# Mutating a minibinder against an alpha/beta hydrolase

Our target is an alpha/beta hydrolase fold family protein from Xanthomonadaceae, or possibly one domain of it.

Target sequence: MLGFAAGGGHIRGMDSRTDTDPRQPPAERAAKPRGPRRVLLLHGIWMPGASMGWLGARLAAAGYEPEVFAYAGAGAGPEASIARLVERLDEPCHVLAHSLGGLIVLGALREHPQLPVRRVVCLGTPLCGSAAAGGLARKAWSAAVLGRAAEVLQRGCPPWQGAAQVGLIAGRTPHGLGRFFGRFEGESDGTVAVAETRLPGLSDHTVIDASHSGLLFSAQAARLAEAFFRRGRFGD

Starting minibinder: MRLDVKSLEVITPNEILLEGEFPNGDTAKIRFRRDKDGLWWYRAVLIIDGKERIYEATEGFSHPLDAVEFSIALAESKV

Predicted starting complex, target first:
């Protein structure tokens, strides 16, 4: 049974706090966190940790204690990054993960089911799909990182059976680069098809109007993640 | 608001320029430069209601397509 005590008092918002754009969404009607306040933020494999900054600031405003787990910039392989992540997941917490960062955290939880992670929200993670794994693997670094994870995806899509509740927020609005880099024909965020984000055993799954990176700036995604951390569901 | 990307031009192997327009007439020009360590950095200049706003990467990206996609999403979040 995972513990529910709040972690340390880390309340750092990253880069988005210097932005005074009046189009920033107003603060949502606050619901206080229940259970862990600590939220580990896992960025996409080729993204800097700062990419999670806007969502981090939204979680901090909601009373959570977001902490960025930066792993791609160290140059370590996926095994070293997983080992570092396991060490970091030593106190009760939630996880918010973008893209392939979701595969990293779910892989860690499968290998270490005792880790005290209560709830995980994945943003645009290709949980089940050889096409998404193949598309991401076309980048040279993704092949190295996806070694063990790619084998799991290519061997099938085992249901999620871990103790942590896992929710996924998929985007269905491709980025505007389609005429330069090709387009999906069905619903996708421009990088990951919605169908590839489904997996039996998820506690919840929802689709919103956002591109793959647009999820990182979505007020709706932030509200949904907050709801999932509070009650294990996106909706009412 | 969705950015209509009008052009995406590779200026040199270390420099990309993106220009786009929003439906409301706001614009974005985003330049991407590769540093000596192979990391990509964007600088986005948005014209919002006739006023210039500049947004710069605070950390480098390992792949230029990720810098491009992220900066477009950032620009869209401002309009």
């Amino acid at each position: 049974m995972l513990g529910f005590a709040a972690g340390g008092g880390h309340i750092r918002g990253m880069d988005s706090r210097t932005d005074t754009d009046p189009r920033q969404p107003p603060a949502e009607r606050a619901a206080k966190p229940r259970g862990p306040r600590r939220v580990l933020l896992l960025h996409g494999i080729w993204m800097p940790g700062a990419s999670m900054g806007w969502l981090g600031a939204r979680l901090a405003a909601a009373g959570y204690e977001p902490e960025v787990f930066a792993y791609a910039g160290a140059g370590a392989g996926p095994e070293a990054s997983i080992a570092r992540l396991v060490e970091r997941l030593d106190e009760p917490c939630h996880v918010l993960a973008h893209s392939l960062g979701g595969l990293i955290v779910l892989g860690a939880l499968r290998e270490h089911p005792q880790l005290p992670v209560r709830r995980v929200v994945c943003l645009g993670t290709p949980l089940c799909g050889s096409a998404a794994a193949g598309g991401l693997a076309r980048k040279a670094w993704s092949a190295a990182v996806l070694g063990r994870a790619a084998e799991v995806l290519q061997r099938g899509c085992p249901p999620w059976q871990g103790a942590a509740q896992v929710g996924l927020i998929a985007g269905r609005t491709p980025h505007g680069l389609g005429r330069f880099f090709g387009r999906f024909e069905g619903e996708s965020d421009g990088t990951v098809a919605v169908a590839e984000t489904r997996l039996p055993g998820l506690s919840d799954h929802t689709v919103i109007d956002a591109s793959h990176s647009g999820l990182l700036f979505s007020a709706q995604a932030a509200r949904l993640a907050e709801a999932f951390f509070r009650r294990g569901r996106f909706g009412d | 608001m969705r950015l209509d990307v009008k052009s995406l031009e590779v200026i040199t192997p270390n420099e990309i320029l993106l220009e786009g327009e929003f439906p409301n007439g706001d614009t974005a020009k985003i330049r991407f430069r590769r540093d000596k360590d192979g990391l990509w950095w964007y600088r986005a200049v948005l014209i919002i209601d006739g006023k210039e706003r500049i947004y710069e990467a605070t950390e480098g990206f390992s792949h230029p397509l990720d810098a491009v996609e992220f900066s477009i999403a950032l620009a869209e979040s401002k309009v």

All structures and binding changes here are computational predictions, not experimental observations.

## Step 1: I72R

We begin in the binder's helix with I72R, where Ile72 rests against the target's Leu177. Predicted engagement of the target wanes, so the starting design remains our template, the best design so far. The variant cannot be placed reliably, but a charged arginine is probably a poor partner for leucine.

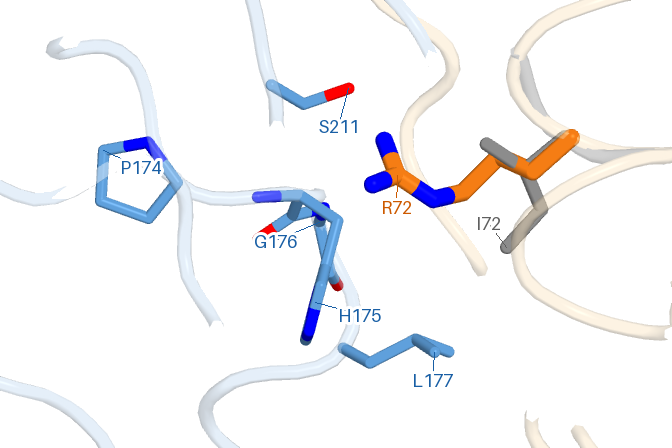
I72R overlaid on the earlier pose, with the old side chain gray, the new one orange, and target residues including Leu177 blue. Here and below, any dashes link polar atoms that lie close in one sampled model; the discussion ignores those that don't recur across predictions.

## Step 2: E69S

One turn away, E69S shortens Glu69, which lies against the target's His175 and Ser213. The predicted effect is weaker binding, and we keep the template. No trustworthy pose emerges, though serine may be too short to reach those partners.

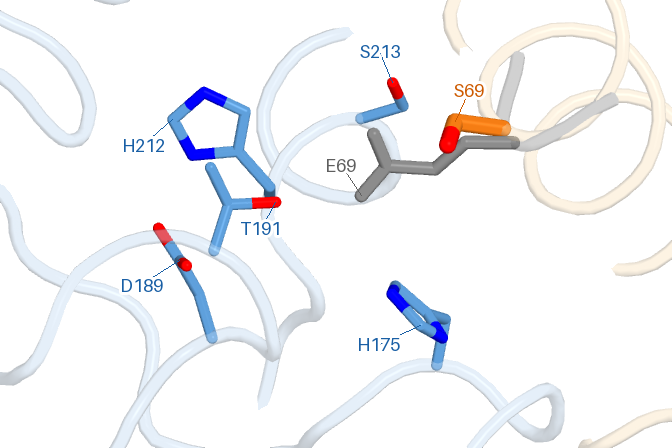
E69S overlaid on the earlier pose, with target His175 and Ser213.

## Step 3: E69Q

E69Q keeps the side chain's length beside target His175 and Ser213 but removes its charge. It is expected to weaken binding, so glutamate stays. The pose is again uncertain, but length alone seems insufficient, and the carboxylate itself may matter.

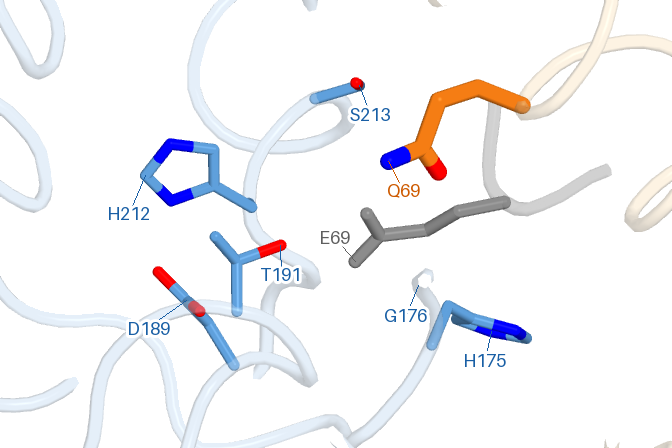
E69Q with target His175, Thr191 and Ser213.

## Step 4: S62L

Now take S62L, in a binder loop where Ser62 touches the target's Trp46. The modelled binder holds on about as tightly as the template, which we retain. Leucine meets the same tryptophan, so extra hydrophobic bulk apparently adds little.

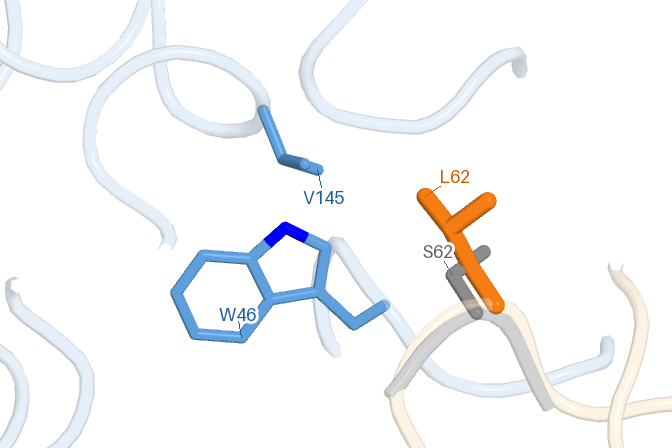
S62L with target Trp46 and Val145.

## Step 5: F61I+S62G

In that loop, F61I+S62G changes both Phe61, which sits on target Met47 and Pro48, and Ser62, beside target Trp46. In predicted binding, this is a large improvement, and the variant becomes our template.

Ile61 keeps the same partners, while Gly62 makes a backbone-to-backbone hydrogen bond with Trp46. Elsewhere, binder Phe70 gains contact with target Ser213, and binder Glu59 loses its hydrogen bond to target Gly49. Binder Asp66 gives up target Met47 and a salt bridge to target Lys139. Glycine may let the loop bend into a bonding position, but this step cannot separate the two mutations.

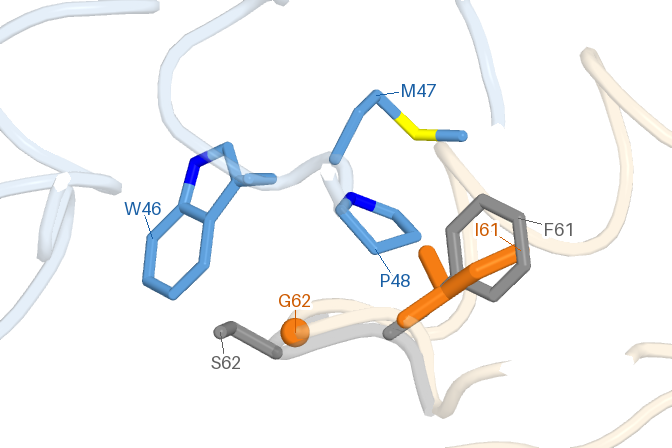
F61I+S62G with target Trp46, Met47 and Pro48.

## Step 6: D66G

D66G removes the side chain of helical Asp66, which now leans on target Trp46. Computed affinity falls far below the template's, so we set the variant aside. Gly66 only grazes target Trp46 and Met47, although binder Leu65 picks up Trp46. Glycine probably costs both packing and helix stability.

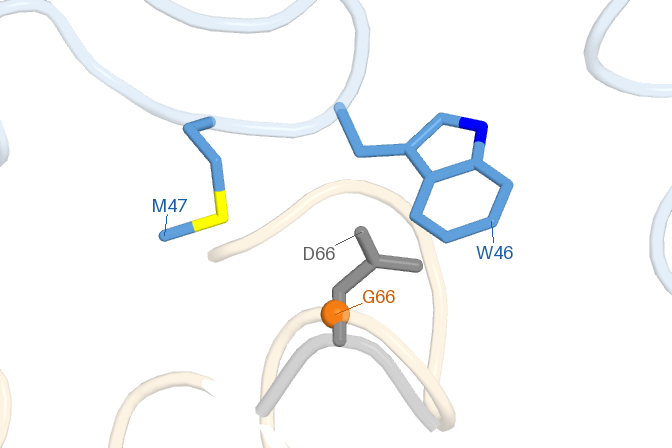
D66G with target Trp46 and Met47.

## Step 7: D66A

D66A trims the same aspartate, against target Trp46, to a methyl group. Predicted engagement intensifies, and we have a new template. Ala66 keeps the tryptophan contact, while the pose shifts and binder Val5 and Leu8 lose contacts along target Arg179 to Phe181. Alanine plausibly suits this spot because it favors a helix and offers the ring a small nonpolar surface.

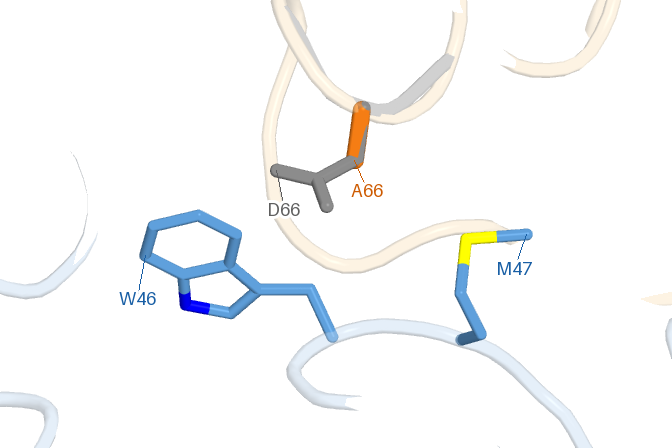
D66A with target Trp46 and Met47, the old binder overlaid on the new pose.

## Step 8: L65I+A73L

L65I+A73L alters two helix residues: Leu65, which just brushes target Phe181, and Ala73, which nestles against target Ser213 and Phe217. The predicted effect is much weaker binding, and the template stands. We have no dependable pose. Leucine could crowd position 73, or beta-branched isoleucine could strain the helix.

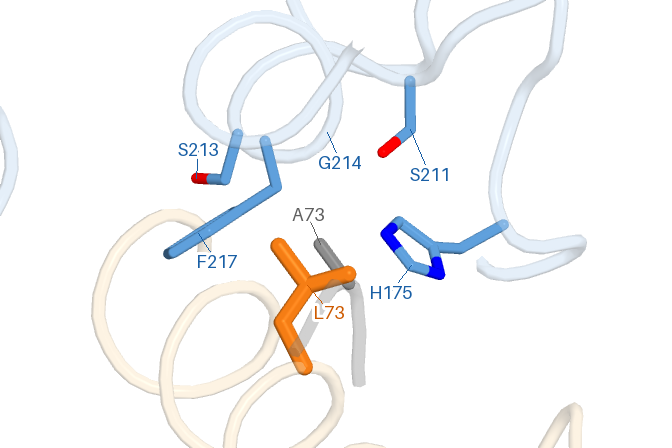
A73L with target Ser213, Gly214 and Phe217.

## Step 9: E56K

E56K reverses the charge of Glu56, a strand residue with no lasting target contact. It is expected to leave binding about as is, and we don't carry it forward. The pose shifts, bringing binder Val5 onto target Leu177 and binder Leu65 onto target Phe181. Lys56 finds no steady partner either, which may explain the indifference.

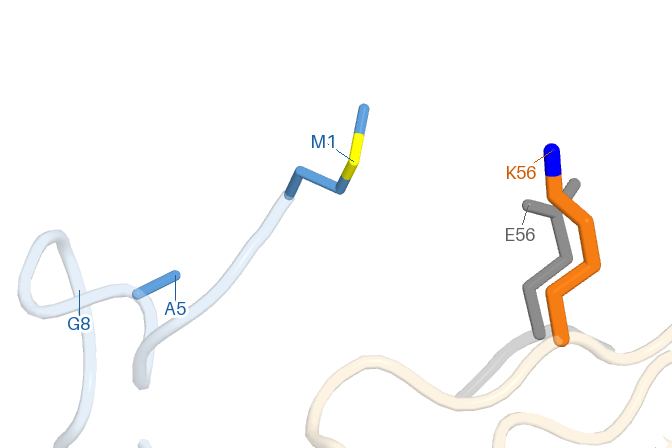
E56K with target Met1, Ala5 and Gly8.

## Step 10: A57L+A73M

A57L+A73M enlarges Ala57, a loop residue without a regular target partner, and Ala73, against target Ser213 and Phe217. The modelled binder holds on far more loosely, so both alanines stay. Its placement is unresolved. Crowding at position 73 would fit step 8 too, but each time a second mutation clouds the picture.

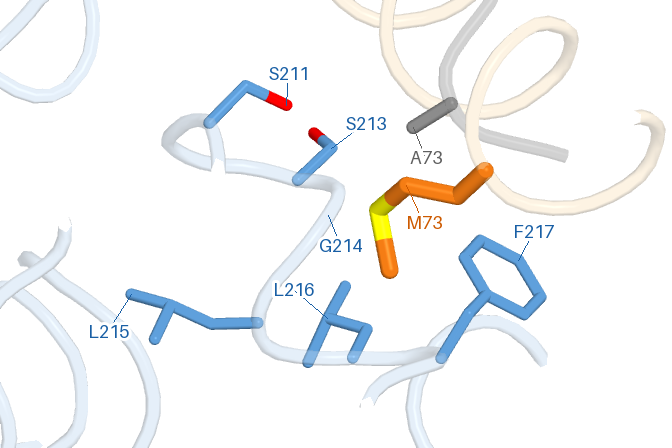
A73M overlaid on the earlier pose, with target Ser213 and Phe217.

## Step 11: L65Y+E69Y

L65Y+E69Y puts two tyrosines on the helix. In this template, Leu65 skims target Phe181, while Glu69 touches target His175 and Leu177 and hydrogen-bonds to the backbone and side chain of target Ser213. For predicted binding, this is a large setback, and we keep neither mutation. Without a credible pose, we can only suspect excess bulk or lost hydrogen bonds.

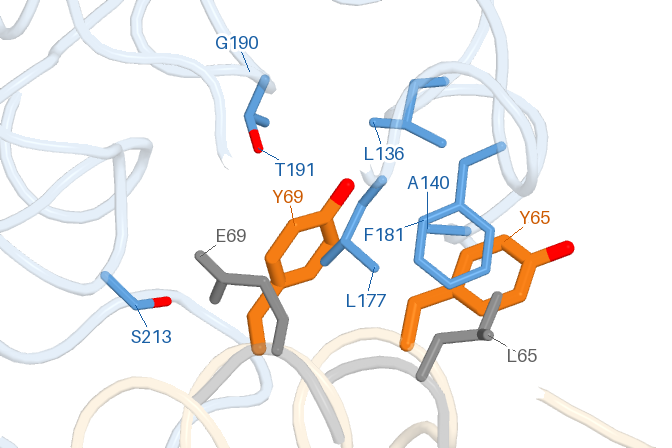
L65Y+E69Y with target Leu177, Phe181 and Ser213.

## Step 12: E69Y

What about E69Y alone, replacing the glutamate bonded to target Ser213? Computed affinity sinks far below the template's, so Glu69 stays. Tyrosine still touches target His175 and Leu177 but loses Ser213 entirely. In the shifted pose, binder Val5 and Leu8 gain contacts, while binder Val68 leaves Leu177. The ring probably cannot reproduce glutamate's polar fit, and this mutation is enough for a large predicted loss.

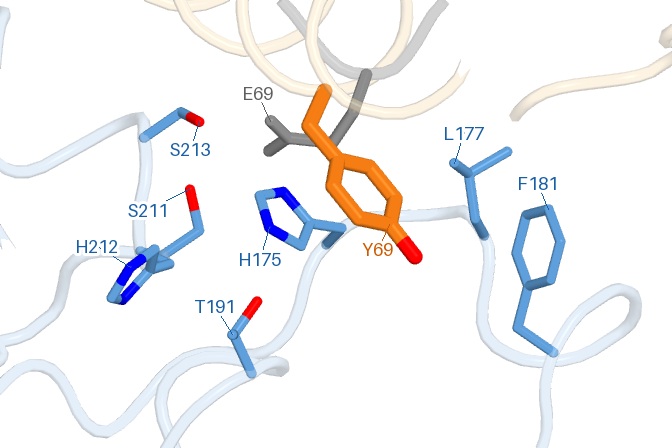
E69Y with target His175, Leu177 and Ser213.

## Step 13: I61F

I61F returns phenylalanine to the loop, where Ile61 contacts target Met47 and Pro48. Predicted engagement strengthens, and this becomes the template. Phe61 has the same partners, but the pose shifts and binder Glu59 regains its hydrogen bond to the backbone of target Gly49. An aromatic face may cover methionine and proline better. That points to Gly62 as the useful change in step 5, although we never see it introduced alone.

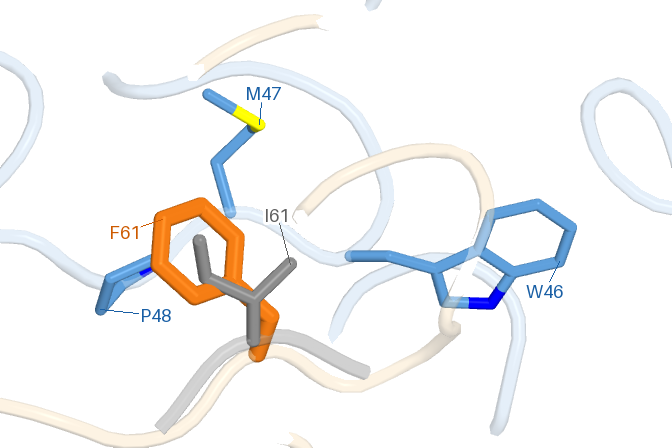
I61F with target Trp46, Met47 and Pro48.

## Step 14: F70Q

F70Q replaces helical Phe70, whose ring lies among target Met47, Ser51, Leu216 and Phe217. The predicted effect is far weaker binding, and the template is unchanged. There is no reliable pose to inspect, but a polar amide is likely a poor match for this mostly hydrophobic patch.

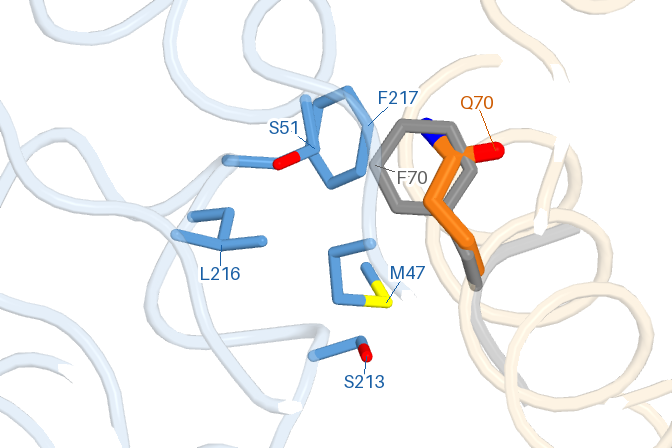
F70Q overlaid on the earlier pose, with target Met47, Leu216 and Phe217.

## Step 15: L8M

On the binder's first strand, L8M changes Leu8, which touches target Phe180. We expect binding to stay roughly as is, and leucine remains. Methionine reaches the same ring, suggesting that either nonpolar side chain serves.

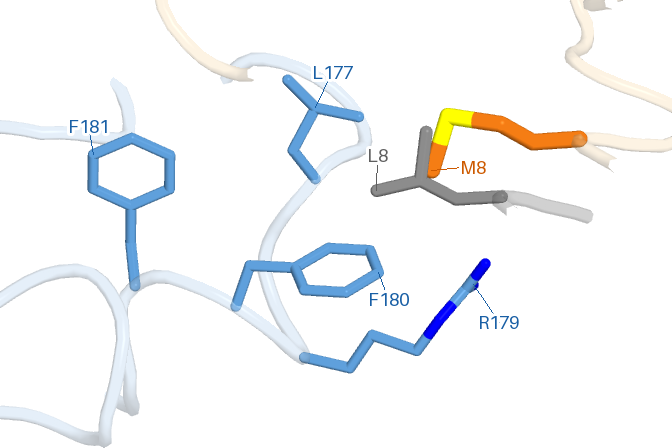
L8M with target Phe180 and Phe181.

## Step 16: R2S+F70L

R2S+F70L changes loop residue Arg2, hydrogen-bonded to the backbone of target Pro174, and Phe70, in the patch from step 14. The modelled grip is far looser than the template's, so we drop both mutations. Ser2 loses that bond and scarcely reaches target Thr173. Leu70 keeps target Met47, Ser51 and Phe217 but misses Leu216. Either loss could matter, and a new backbone hydrogen bond from binder Val5 to target Arg179 apparently cannot compensate.

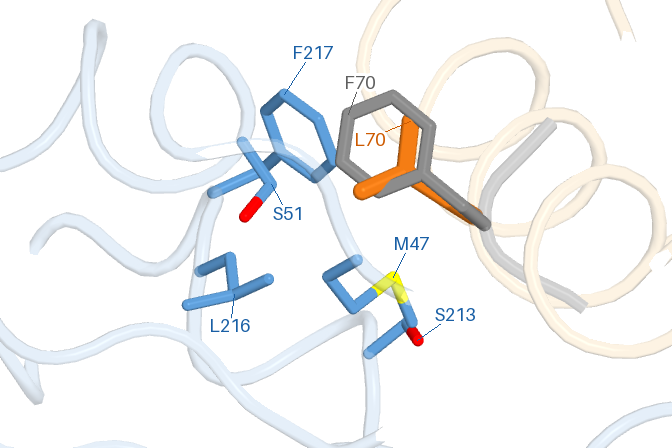
F70L with target Met47, Ser51, Leu216 and Phe217.

## Step 17: E69Q

Here is E69Q in the current template, where Glu69 rests on target His175 and Ser213. In predicted binding, it is a step backward, and we keep glutamate. Gln69 hydrogen-bonds to His175 but loses Ser213, and binder Glu59 loses its bond to target Gly49. As with serine and tyrosine, the missing carboxylate may be the problem.

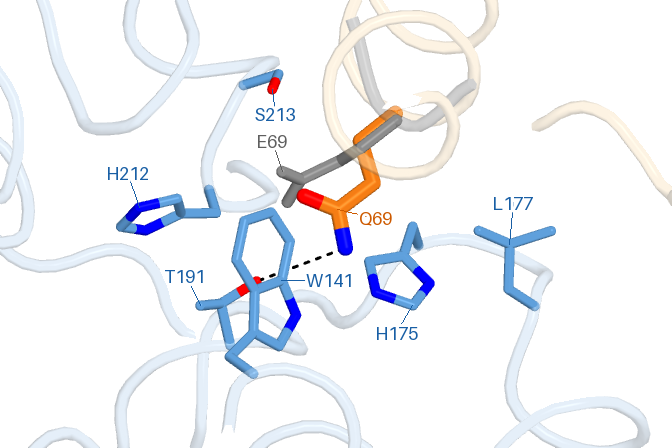
E69Q with target His175, Leu177 and Ser213.

## S62G+D66A and what this target wants

The best design overall carries S62G+D66A, with Phe61 restored, and its predicted binding is far better than the starting design's.

Final sequence: MRLDVKSLEVITPNEILLEGEFPNGDTAKIRFRRDKDGLWWYRAVLIIDGKERIYEATEGFGHPLAAVEFSIALAESKV

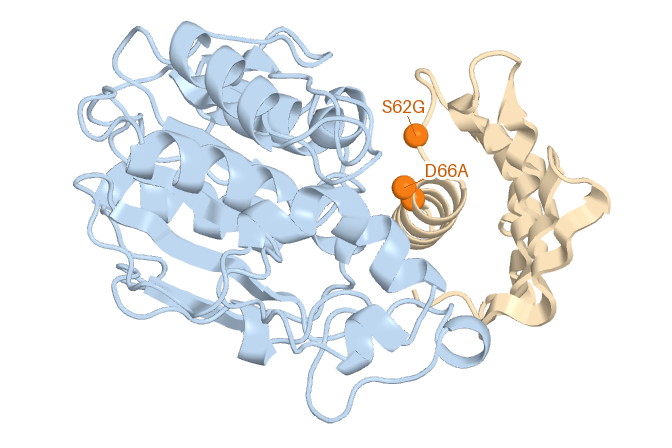
The final complex, with the target pale blue, the binder pale orange, and the changes at binder positions 62 and 66 as orange spheres.

So what do the predictions favor? Along the target's Trp46 to Ala50, they favor a binder loop with Glu59 bonding to the backbone, aromatic Phe61 over target Met47 and Pro48, and probably glycine at 62 for the backbone bond to Trp46.

On the binder's helix, they favor a small nonpolar Ala66 against target Trp46, negatively charged Glu69 beside target His175 and Ser213, and aromatic Phe70 spanning target Met47, Leu216 and Phe217. The binder's nonpolar Val68 and Ile72 cover target Leu177, while its Ala73, Leu74 and Ser77 meet target Phe217. Binder positions 8 and 56 tolerate the changes tried.

The predictions argue against glycine at 66, arginine at 72, glutamine at 70, and serine, glutamine or tyrosine at 69. Leucine at 70 and larger side chains at 73 also look risky, although that evidence comes only from paired mutations.